# Side-chain recognition between a nanobody and a bacterial CoA-binding domain

The target, a bacterial CoA-binding domain-containing protein: MEDRIKKEILQKTKTIAIVGLSDRPERPSFRVAKYLQEKGYRIIPVNPRVEEVLGEKSFASLNDIPFSVDLVDVFRRSEEVPALLEEAAQKKIPWVWLQLGVTCPEESEQTARQNGVQIIKDCCIMVEHKRLIG

The starting binder, a nanobody of 121 residues: QVQLQESGGGLVQPGGSLRLSCAASGRTDSIISTSWFRQAPGKEREFVAVAFVFTDYTFYADSVQGRFTVSRDDAKNTVYLQMNSLKPEDTAVYYCAIREGMTNSGEYDYWGQGTQVTVSS

This is the structural model for those sequences.
């Protein structure tokens, strides 16, 4: 994914659903979410095991979120990614960001693209935000 | 594919200091965090501190906040735990553990064998 495209998405995004967001401060997902919140994004936790993270109500799934989401940031096991991409397509969420170590089969990526879901992967949204936005 | 070796443990008087090292070898380019844990006899293993590769921020358990400092030497693939103002309740085997990805699993990918820290009263 070219830097110009990543920068444009980060500038246009307002609401980020963070799938697999932990409420434990020692976890990578918490540190990334806190950074994004501090930079002005509304973060929406998606984790059925927690009720609230960083002052935001957690939802059990993307489908449970009752408002628009611009981008999904994914900290979940790679086996769960194909189902998550289907959920994003149904919710008409245009961007899914797979965090470091989160992978997806090529055929699932192709299906998601056909359904209007673009994928960013192999990079950390926090690292790219620092590098491209500052 | 990653091996972790702790070192620097030993016997120290209350109020003393030690520096632990966690040296990583093997395929280290996928490490995203290194954490310190400790386990005293008869107790559950507990979190102590974490350093991340992708940010300068560190996080500490309440019981060690202000006394312990974690740091990284990326050139040596080594993470340090500086332990100051040691107390008898800090007596434990100290382990380092790493995460190789950003999945929100409760599990760590690799663990070291541990190093004993004993704070004598």
């Amino acid at each position: 994914m070219e830097d110009r495209i990543k920068k444009e998405i980060l500038q246009k995004t307002k609401t980020i659903a963070i799938v697999g967001l932990s409420d434990r401060p020692e976890r990578p997902s918490f540190r990334v979410a806190k950074y994004l919140q501090e930079k002005g994004y509304r973060i929406i936790p998606v984790n059925p095991r927690v009720e609230e993270v960083l002052g935001e109500k957690s939802f059990a799934s993307l489908n449970d979120i009752p408002f628009s989401v611009d981008l999904v940031d994914v900290f979940r096991r790679s086996e769960e990614v194909p189902a998550l991409l289907e959920e994003a397509a149904q919710k008409k969420i245009p961007w899914v960001w797979l965090q470091l170590g989160v992978t997806c089969p090529e055929e699932s990526e192709q299906t998601a693209r056909q359904n209007g879901v673009q994928i960013i992967k192999d990079c950390c949204i926090m690292v790219e935000h620092k590098r491209l936005i500052g | 594919q990653v091996q972790l070796q702790e070192s620097g443990g030993g016997l120290v008087q209350p109020g003393g200091s030690l520096r632990l090292s966690c040296a990583a070898s093997g395929r280290t380019d996928s490490i995203i965090s290194t954490s310190w844990f400790r386990q005293a006899p008869g107790k559950e293993r507990e979190f102590v501190a974490v350093a991340f590769v992708f940010t300068d921020y560190t996080f500490y358990a309440d019981s060690v906040q202000g006394r312990f400092t974690v740091s990284r030497d990326d050139a040596k693939n080594t993470v340090y735990l500086q332990m100051n103002s040691l107390k008898p309740e800090d007596t434990a085997v100290y382990y380092c553990a790493i995460r190789e990805g950003m999945t929100n699993s409760g599990e760590y990918d690799y663990w070291g064998q541990g190093t004993q820290v004993t704070v004598s009263s």

The site included the target's Pro25 to Val32 segment, with charged Glu26, Arg27 and Arg31 around Pro28, and a largely nonpolar surface formed by Phe75, Leu100, Cys124 and Met126. The binder's CDR2 loop laid aromatic rings along the segment, while CDR3 set its Met102 against the nonpolar surface. Numbering is sequential along each chain and follows no antibody scheme.

All structures and effects on binding described here were computed, and none was measured in a laboratory. Each mutant was made from the baseline, the best design up to that point.

## 1. Asparagine 104 to aspartate

Changing asparagine 104 to aspartate in CDR3 was predicted to improve binding. The amide had hydrogen-bonded to target Arg27 and the Gly20 backbone. Aspartate gave up the Gly20 bond, kept a main-chain bond with target Phe75 and formed a salt bridge with Arg27. Adding a complementary charge with little change of shape probably explained the gain, and Asp104 entered the baseline.

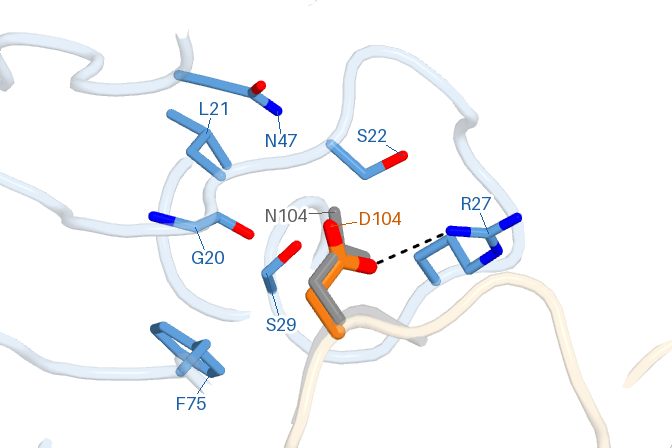
Binder asparagine 104 to aspartate near target Gly20, Arg27 and Phe75, with the old side chain gray, the new one orange and target residues blue. Each close-up shows one of several predicted models, with close polar atoms joined by dashes; the description keeps to bonds found in a majority of the models.

## 2. Phenylalanine 52 to tyrosine

With phenylalanine 52 to tyrosine in CDR2, the modelled grip loosened sharply. Tyrosine bonded to the backbone of target Glu26 but no longer lay against Arg27, and binder Phe54 lost target Pro28 and Arg31. On this baseline, accommodating the hydroxyl may have disturbed neighbouring packing. Phenylalanine stayed.

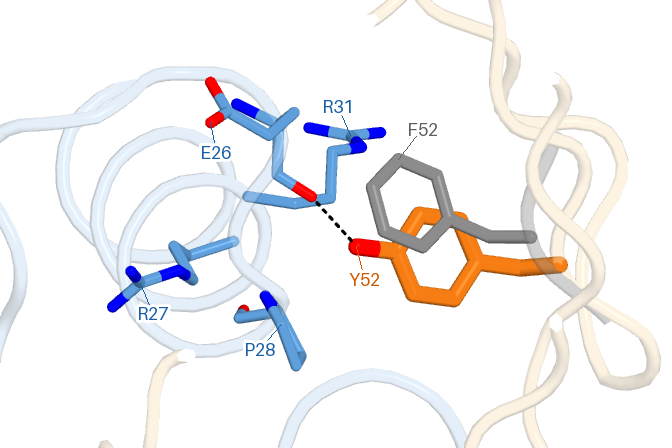
Binder phenylalanine 52 to tyrosine, with target Glu26, Arg27, Pro28 and Arg31.

## 3. Threonine 103 to alanine and glycine 106 to arginine

Together, threonine 103 to alanine and glycine 106 to arginine raised predicted binding. Threonine had rested on target Arg76, which alanine only brushed, and binder residue 106 remained at the fringe of target Arg27. These contacts did not explain the gain or assign it to either CDR3 substitution. Both were carried forward.

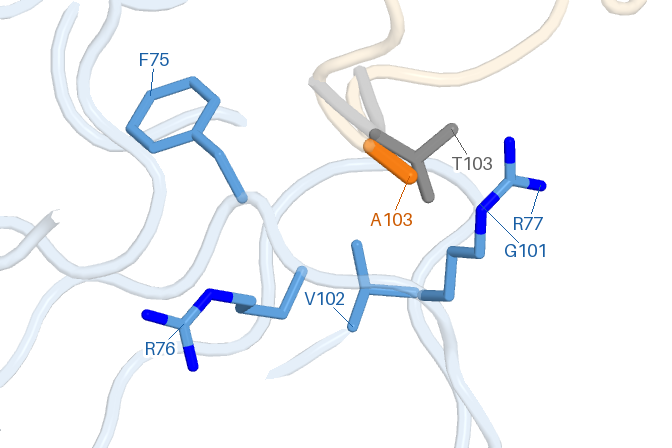
Binder threonine 103 to alanine, with target Phe75, Arg76 and Arg77.

## 4. Threonine 55 to valine

The threonine 55 to valine mutant was computed to perform about as well as the baseline. The two similarly shaped side chains both touched target Met126, suggesting that this CDR2 contact did not need a hydroxyl. Binder Phe54 traded target Met126 for Cys124. The baseline was unchanged.

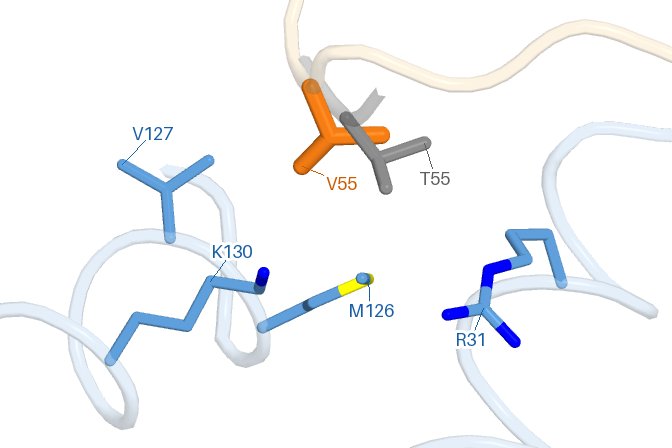
Binder threonine 55 to valine, with target Met126, Val127 and Lys130.

## 5. Methionine 102 to tryptophan and tyrosine 108 to arginine

The predicted effect of methionine 102 to tryptophan with tyrosine 108 to arginine was a large loss of binding. Methionine had fitted among target Phe75, Gln99, Leu100 and Cys124, whereas the tyrosine had hardly reached target Glu26. The mutant could not be placed reliably and was dropped. The indole may have been too bulky, but neither substitution was tested alone.

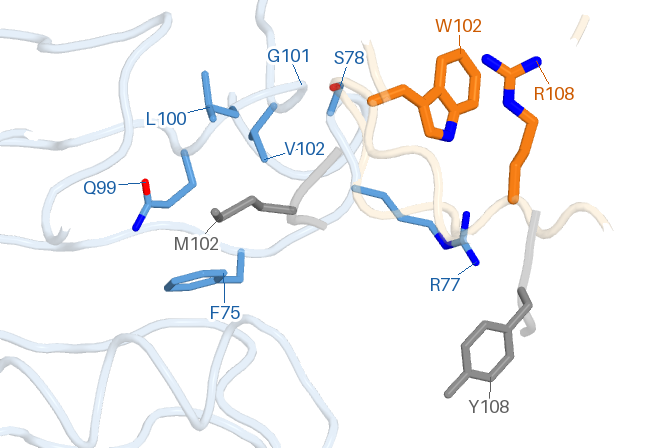
Binder methionine 102 to tryptophan and tyrosine 108 to arginine, laid onto the earlier design's pose beside target Phe75, Gln99 and Leu100.

## 6. Valine 50 to phenylalanine and phenylalanine 54 to isoleucine

Valine 50 to phenylalanine and phenylalanine 54 to isoleucine, both in CDR2, were expected to leave the nanobody far less able to bind. Residue 50 still met target Glu26. Phe54 had spanned target Pro28, Arg31, Val32 and Met126, while isoleucine touched Cys124 and Val127 instead. Either losing that broad ring or crowding position 50 could have been responsible, and neither change was kept.

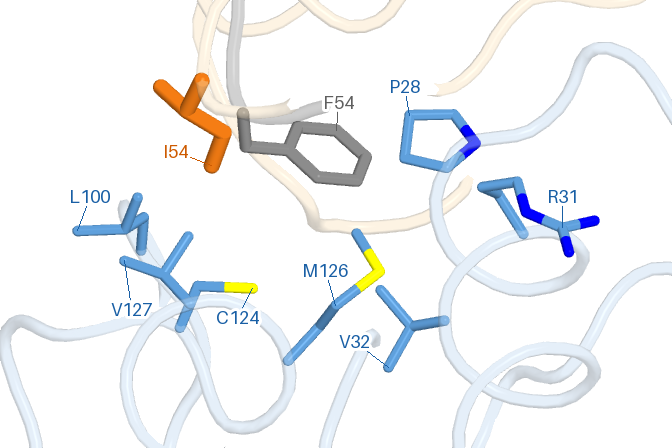
Binder phenylalanine 54 to isoleucine, with target Pro28, Val32, Cys124 and Val127.

## 7. Arginine 99 to glutamate

With arginine 99 to glutamate in CDR3, the predicted grip loosened. Arginine had leaned on target Pro28, close to the like charge of Arg27. Glutamate made a salt bridge to Arg27 but lost Pro28. The new ion pair may not have repaid the lost packing and the cost of stripping water from a carboxylate. Arginine was retained.

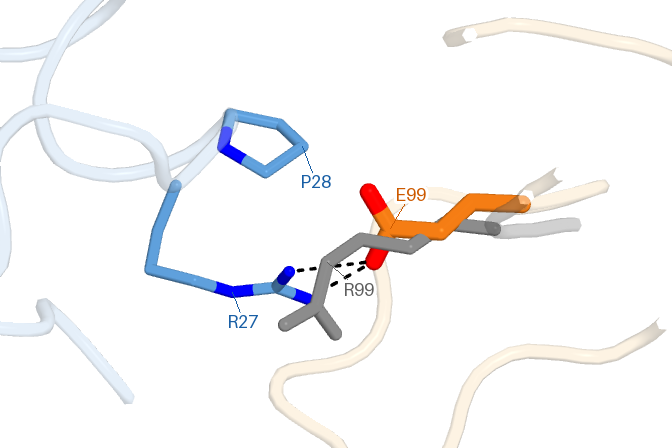
Binder arginine 99 to glutamate, with target Arg27 and Pro28.

## 8. Phenylalanine 59 to tryptophan and arginine 99 to phenylalanine

Here phenylalanine 59 to tryptophan and arginine 99 to phenylalanine lowered computed binding. The larger CDR2 ring covered the same target residues, Pro25 and Glu26. Phe99 lay against target Arg27 and Pro28 without charge repulsion, but binder Asp104 lost a hydrogen bond to target Ser29. The cost could not be apportioned, and the pair was set aside.

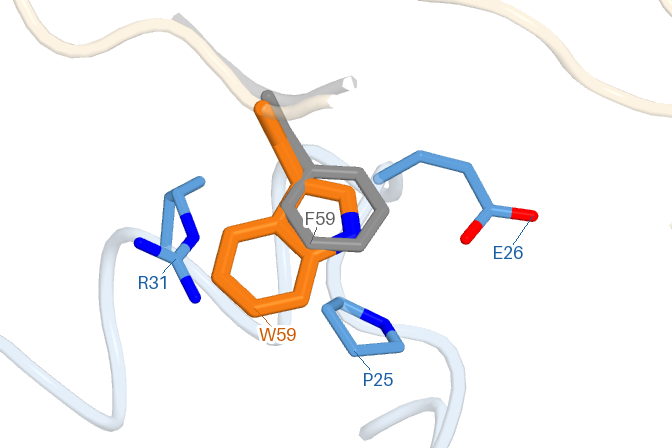
Binder phenylalanine 59 to tryptophan, with target Pro25, Glu26 and Arg31.

## 9. Phenylalanine 52 to tyrosine

On a baseline now carrying Ala103 and Arg106, phenylalanine 52 to tyrosine left predicted binding about level. Tyrosine again bonded to the target Glu26 backbone and left Arg27, but this time it reached Arg31, and binder Phe54 kept its contacts. The hydroxyl's cost therefore seemed to depend on how the surrounding interface settled. It was not adopted.

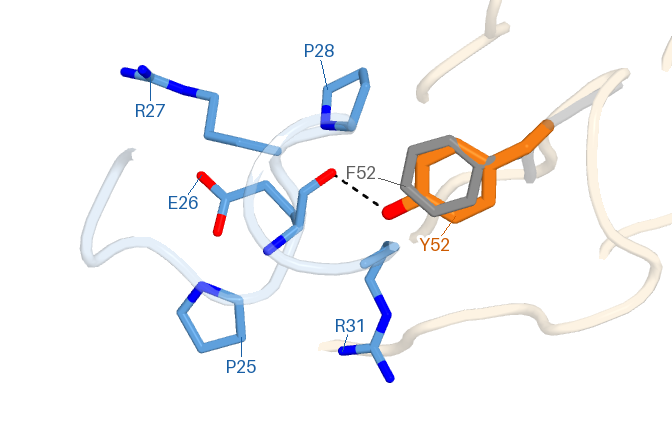
Binder phenylalanine 52 to tyrosine, with target Glu26, Pro28 and Arg31.

## 10. Threonine 55 to proline

The modelled effect of threonine 55 to proline was greatly reduced engagement of the target. Proline preserved contact with target Met126, but adjacent binder Phe54 moved from target Pro28 and Val32 toward Leu100 and Val127. Since valine had been tolerated, proline's constraint on the backbone was the likelier cause than loss of the hydroxyl. The baseline stood.

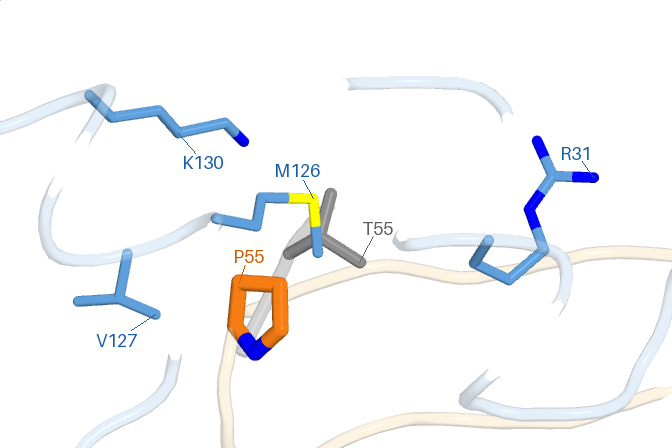
Binder threonine 55 to proline, with target Arg31, Met126 and Val127.

## 11. Alanine 103 to glutamate

Alanine 103 to glutamate was predicted to leave the nanobody much less able to bind. Alanine had made only glancing contacts. Glutamate settled on target Gly101 and Val102 without pairing with nearby Arg76 or Arg77, and binder Ile32 and Arg99 both lost target Pro28. The longer, unpaired side chain may have displaced the loop. Alanine stayed.

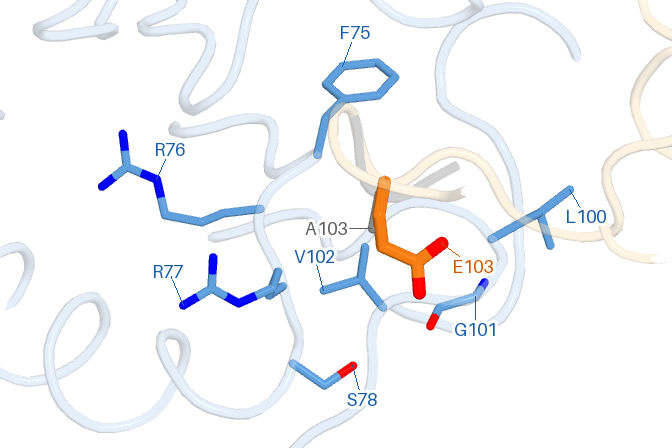
Binder alanine 103 to glutamate, with target Arg76, Arg77, Gly101 and Val102.

## 12. Threonine 55 to isoleucine and alanine 103 to proline

With threonine 55 to isoleucine and alanine 103 to proline, the computed grip weakened greatly. Isoleucine kept the contact with target Met126, and proline pressed on target Gly101 and Val102. Binder Ile32 and Phe54 both left target Pro28. A stiffened CDR3 or extra bulk in CDR2 might have shifted the fit, and both substitutions were discarded.

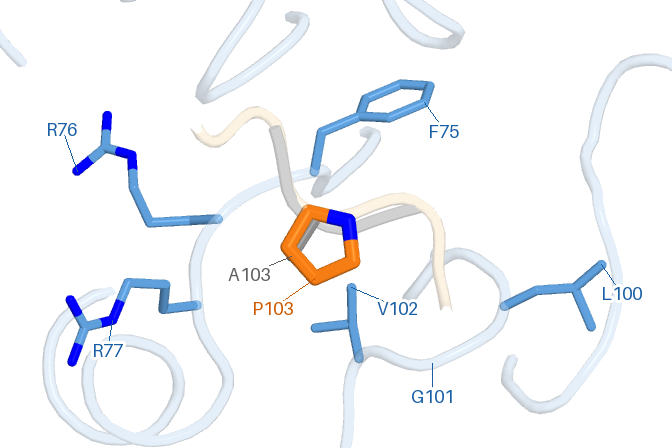
Binder alanine 103 to proline, with target Phe75, Gly101 and Val102.

## 13. Alanine 103 to tyrosine

Alanine 103 to tyrosine lowered predicted binding. The ring lay against target Arg76 and Arg77, which alanine had only grazed, but binder Asp104 lost its hydrogen bond to target Ser29. As with glutamate, a larger side chain seemed to gain local contact at the expense of other interactions. It was not kept.

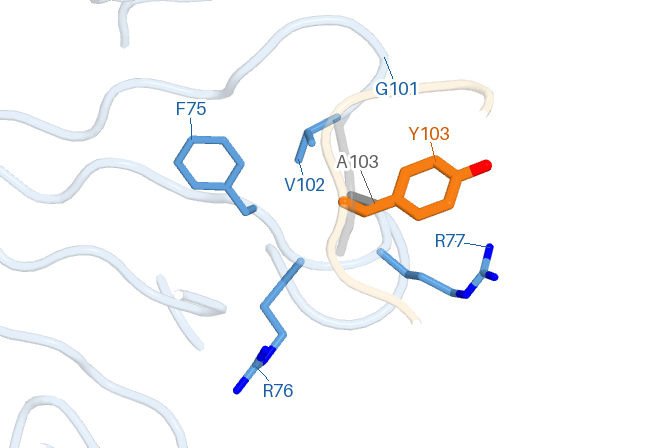
Binder alanine 103 to tyrosine, with target Phe75, Arg76 and Arg77.

## 14. Threonine 55 to valine and glycine 101 to serine

The mutant combining threonine 55 to valine with glycine 101 to serine was predicted to outperform the baseline. Valine stayed on target Met126. In CDR3, where glycine had made little contact, serine rested on the target's own Gly101 and hydrogen-bonded to its backbone. Valine alone had been neutral on this baseline, so serine probably supplied the gain, perhaps with help from valine. Both joined the baseline.

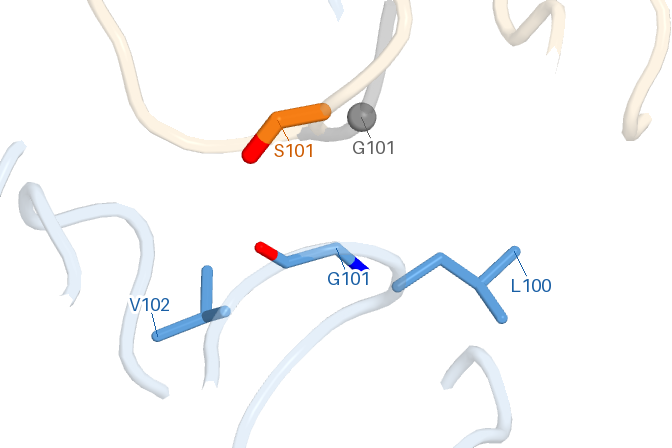
Binder glycine 101 to serine, with target Leu100, Gly101 and Val102.

## 15. Phenylalanine 54 to valine

The computed effect of phenylalanine 54 to valine was weaker binding. The ring had bridged target Pro28, Cys124 and Val127, whereas valine reached only Leu100. A short branched side chain apparently could not span this nonpolar patch, in keeping with the earlier mutant containing Ile54. Phenylalanine remained.

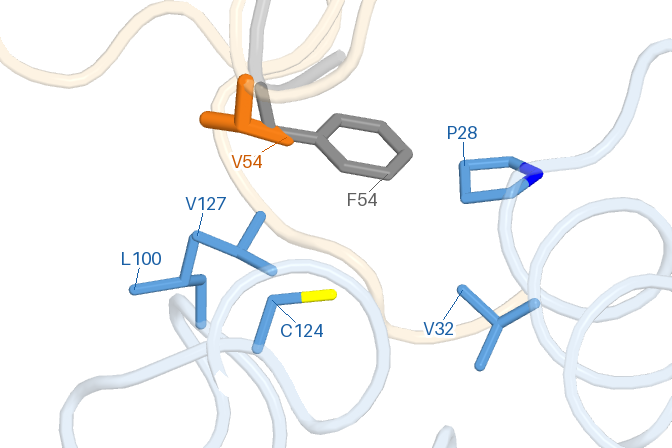
Binder phenylalanine 54 to valine, with target Pro28, Leu100, Cys124 and Val127.

## 16. Methionine 102 to isoleucine and aspartate 104 to leucine

Methionine 102 to isoleucine with aspartate 104 to leucine was expected to impair binding severely. No dependable arrangement of the complex emerged, so the new contacts were unknown. Isoleucine lacked the flexible reach that methionine had used between target Pro28, Phe75 and Cys124, and leucine could not reproduce aspartate's bonds to target Arg27 and Ser29. Either loss might have sufficed, and the mutant was dropped.

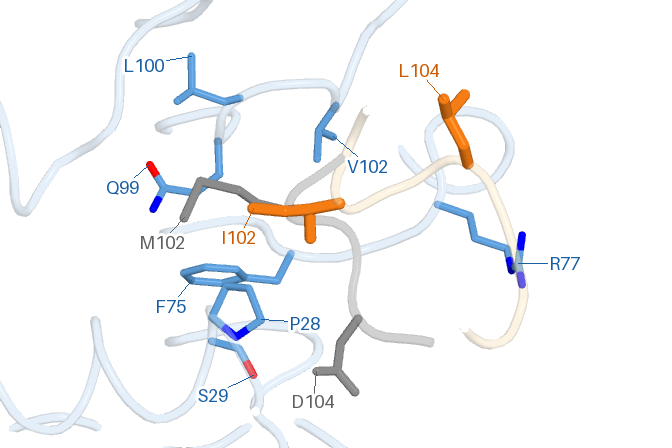
Binder methionine 102 to isoleucine and aspartate 104 to leucine, laid onto the earlier design's pose beside target Pro28, Ser29, Phe75 and Leu100.

## 17. Phenylalanine 52 to tyrosine and arginine 106 to glycine

With phenylalanine 52 to tyrosine and arginine 106 to glycine, the modelled grip loosened. Tyrosine kept target Pro28 and Arg31 and added bonds to the Glu26 and Arg27 backbone, but binder Val50 lost target Glu26 and binder Ser105 lost its bond to target Arg27. Residue 106 was peripheral in either form. Given tyrosine's variable behaviour earlier, neither substitution could be singled out, and neither was kept.

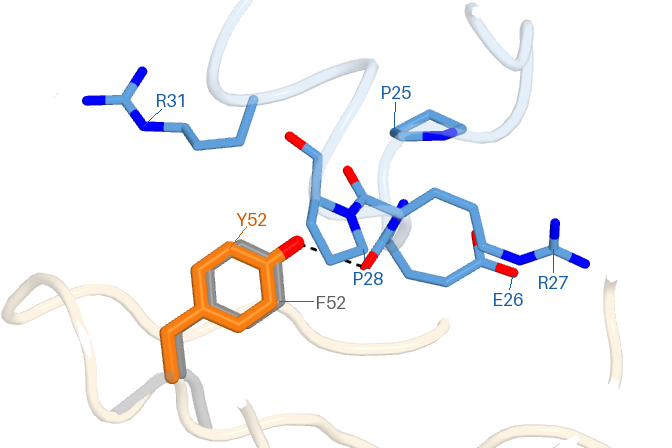
Binder phenylalanine 52 to tyrosine, with target Glu26, Arg27, Pro28 and Arg31.

## The resulting design and the target's preferences

The best design was mutant 14, predicted to bind far better than the starting nanobody. It differed from the start by Val55, Ser101, Ala103, Asp104 and Arg106.

Its sequence: QVQLQESGGGLVQPGGSLRLSCAASGRTDSIISTSWFRQAPGKEREFVAVAFVFVDYTFYADSVQGRFTVSRDDAKNTVYLQMNSLKPEDTAVYYCAIRESMADSREYDYWGQGTQVTVSS

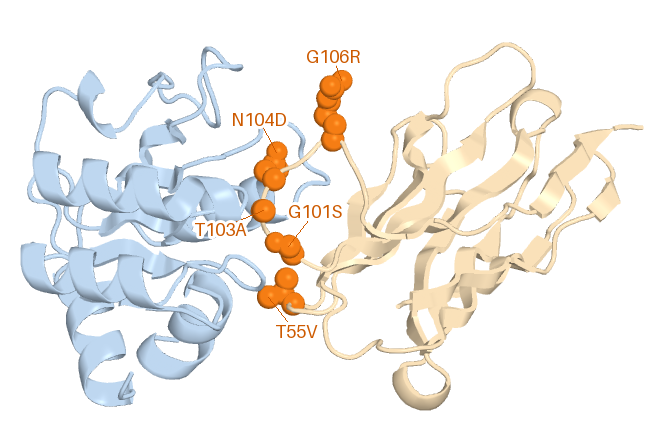
The whole final complex, with the target pale blue, the binder pale orange and side chains that differ from the start as orange spheres.

In the binder's CDR3, the predictions favored a small hydrogen-bonding residue at 101 facing the target backbone, flexible methionine at 102 among target Phe75, Leu100 and Cys124, a small side chain at 103, and aspartate at 104 paired with target Arg27. Arginine was preferred at 99 despite the neighbouring positive charge, while the contribution of binder Arg106 remained unresolved.

In CDR2, they favored phenylalanines at 52 and 54 around target Pro28, and compact threonine or valine at 55 against target Met126. They argued against proline at 55, a smaller aliphatic residue at 54, large side chains at 103 and the double substitutions that replaced Met102. Tyrosine at 52 was neutral at best. An added hydrogen bond or salt bridge did not by itself ensure better predicted binding, and had to be weighed against the packing it displaced.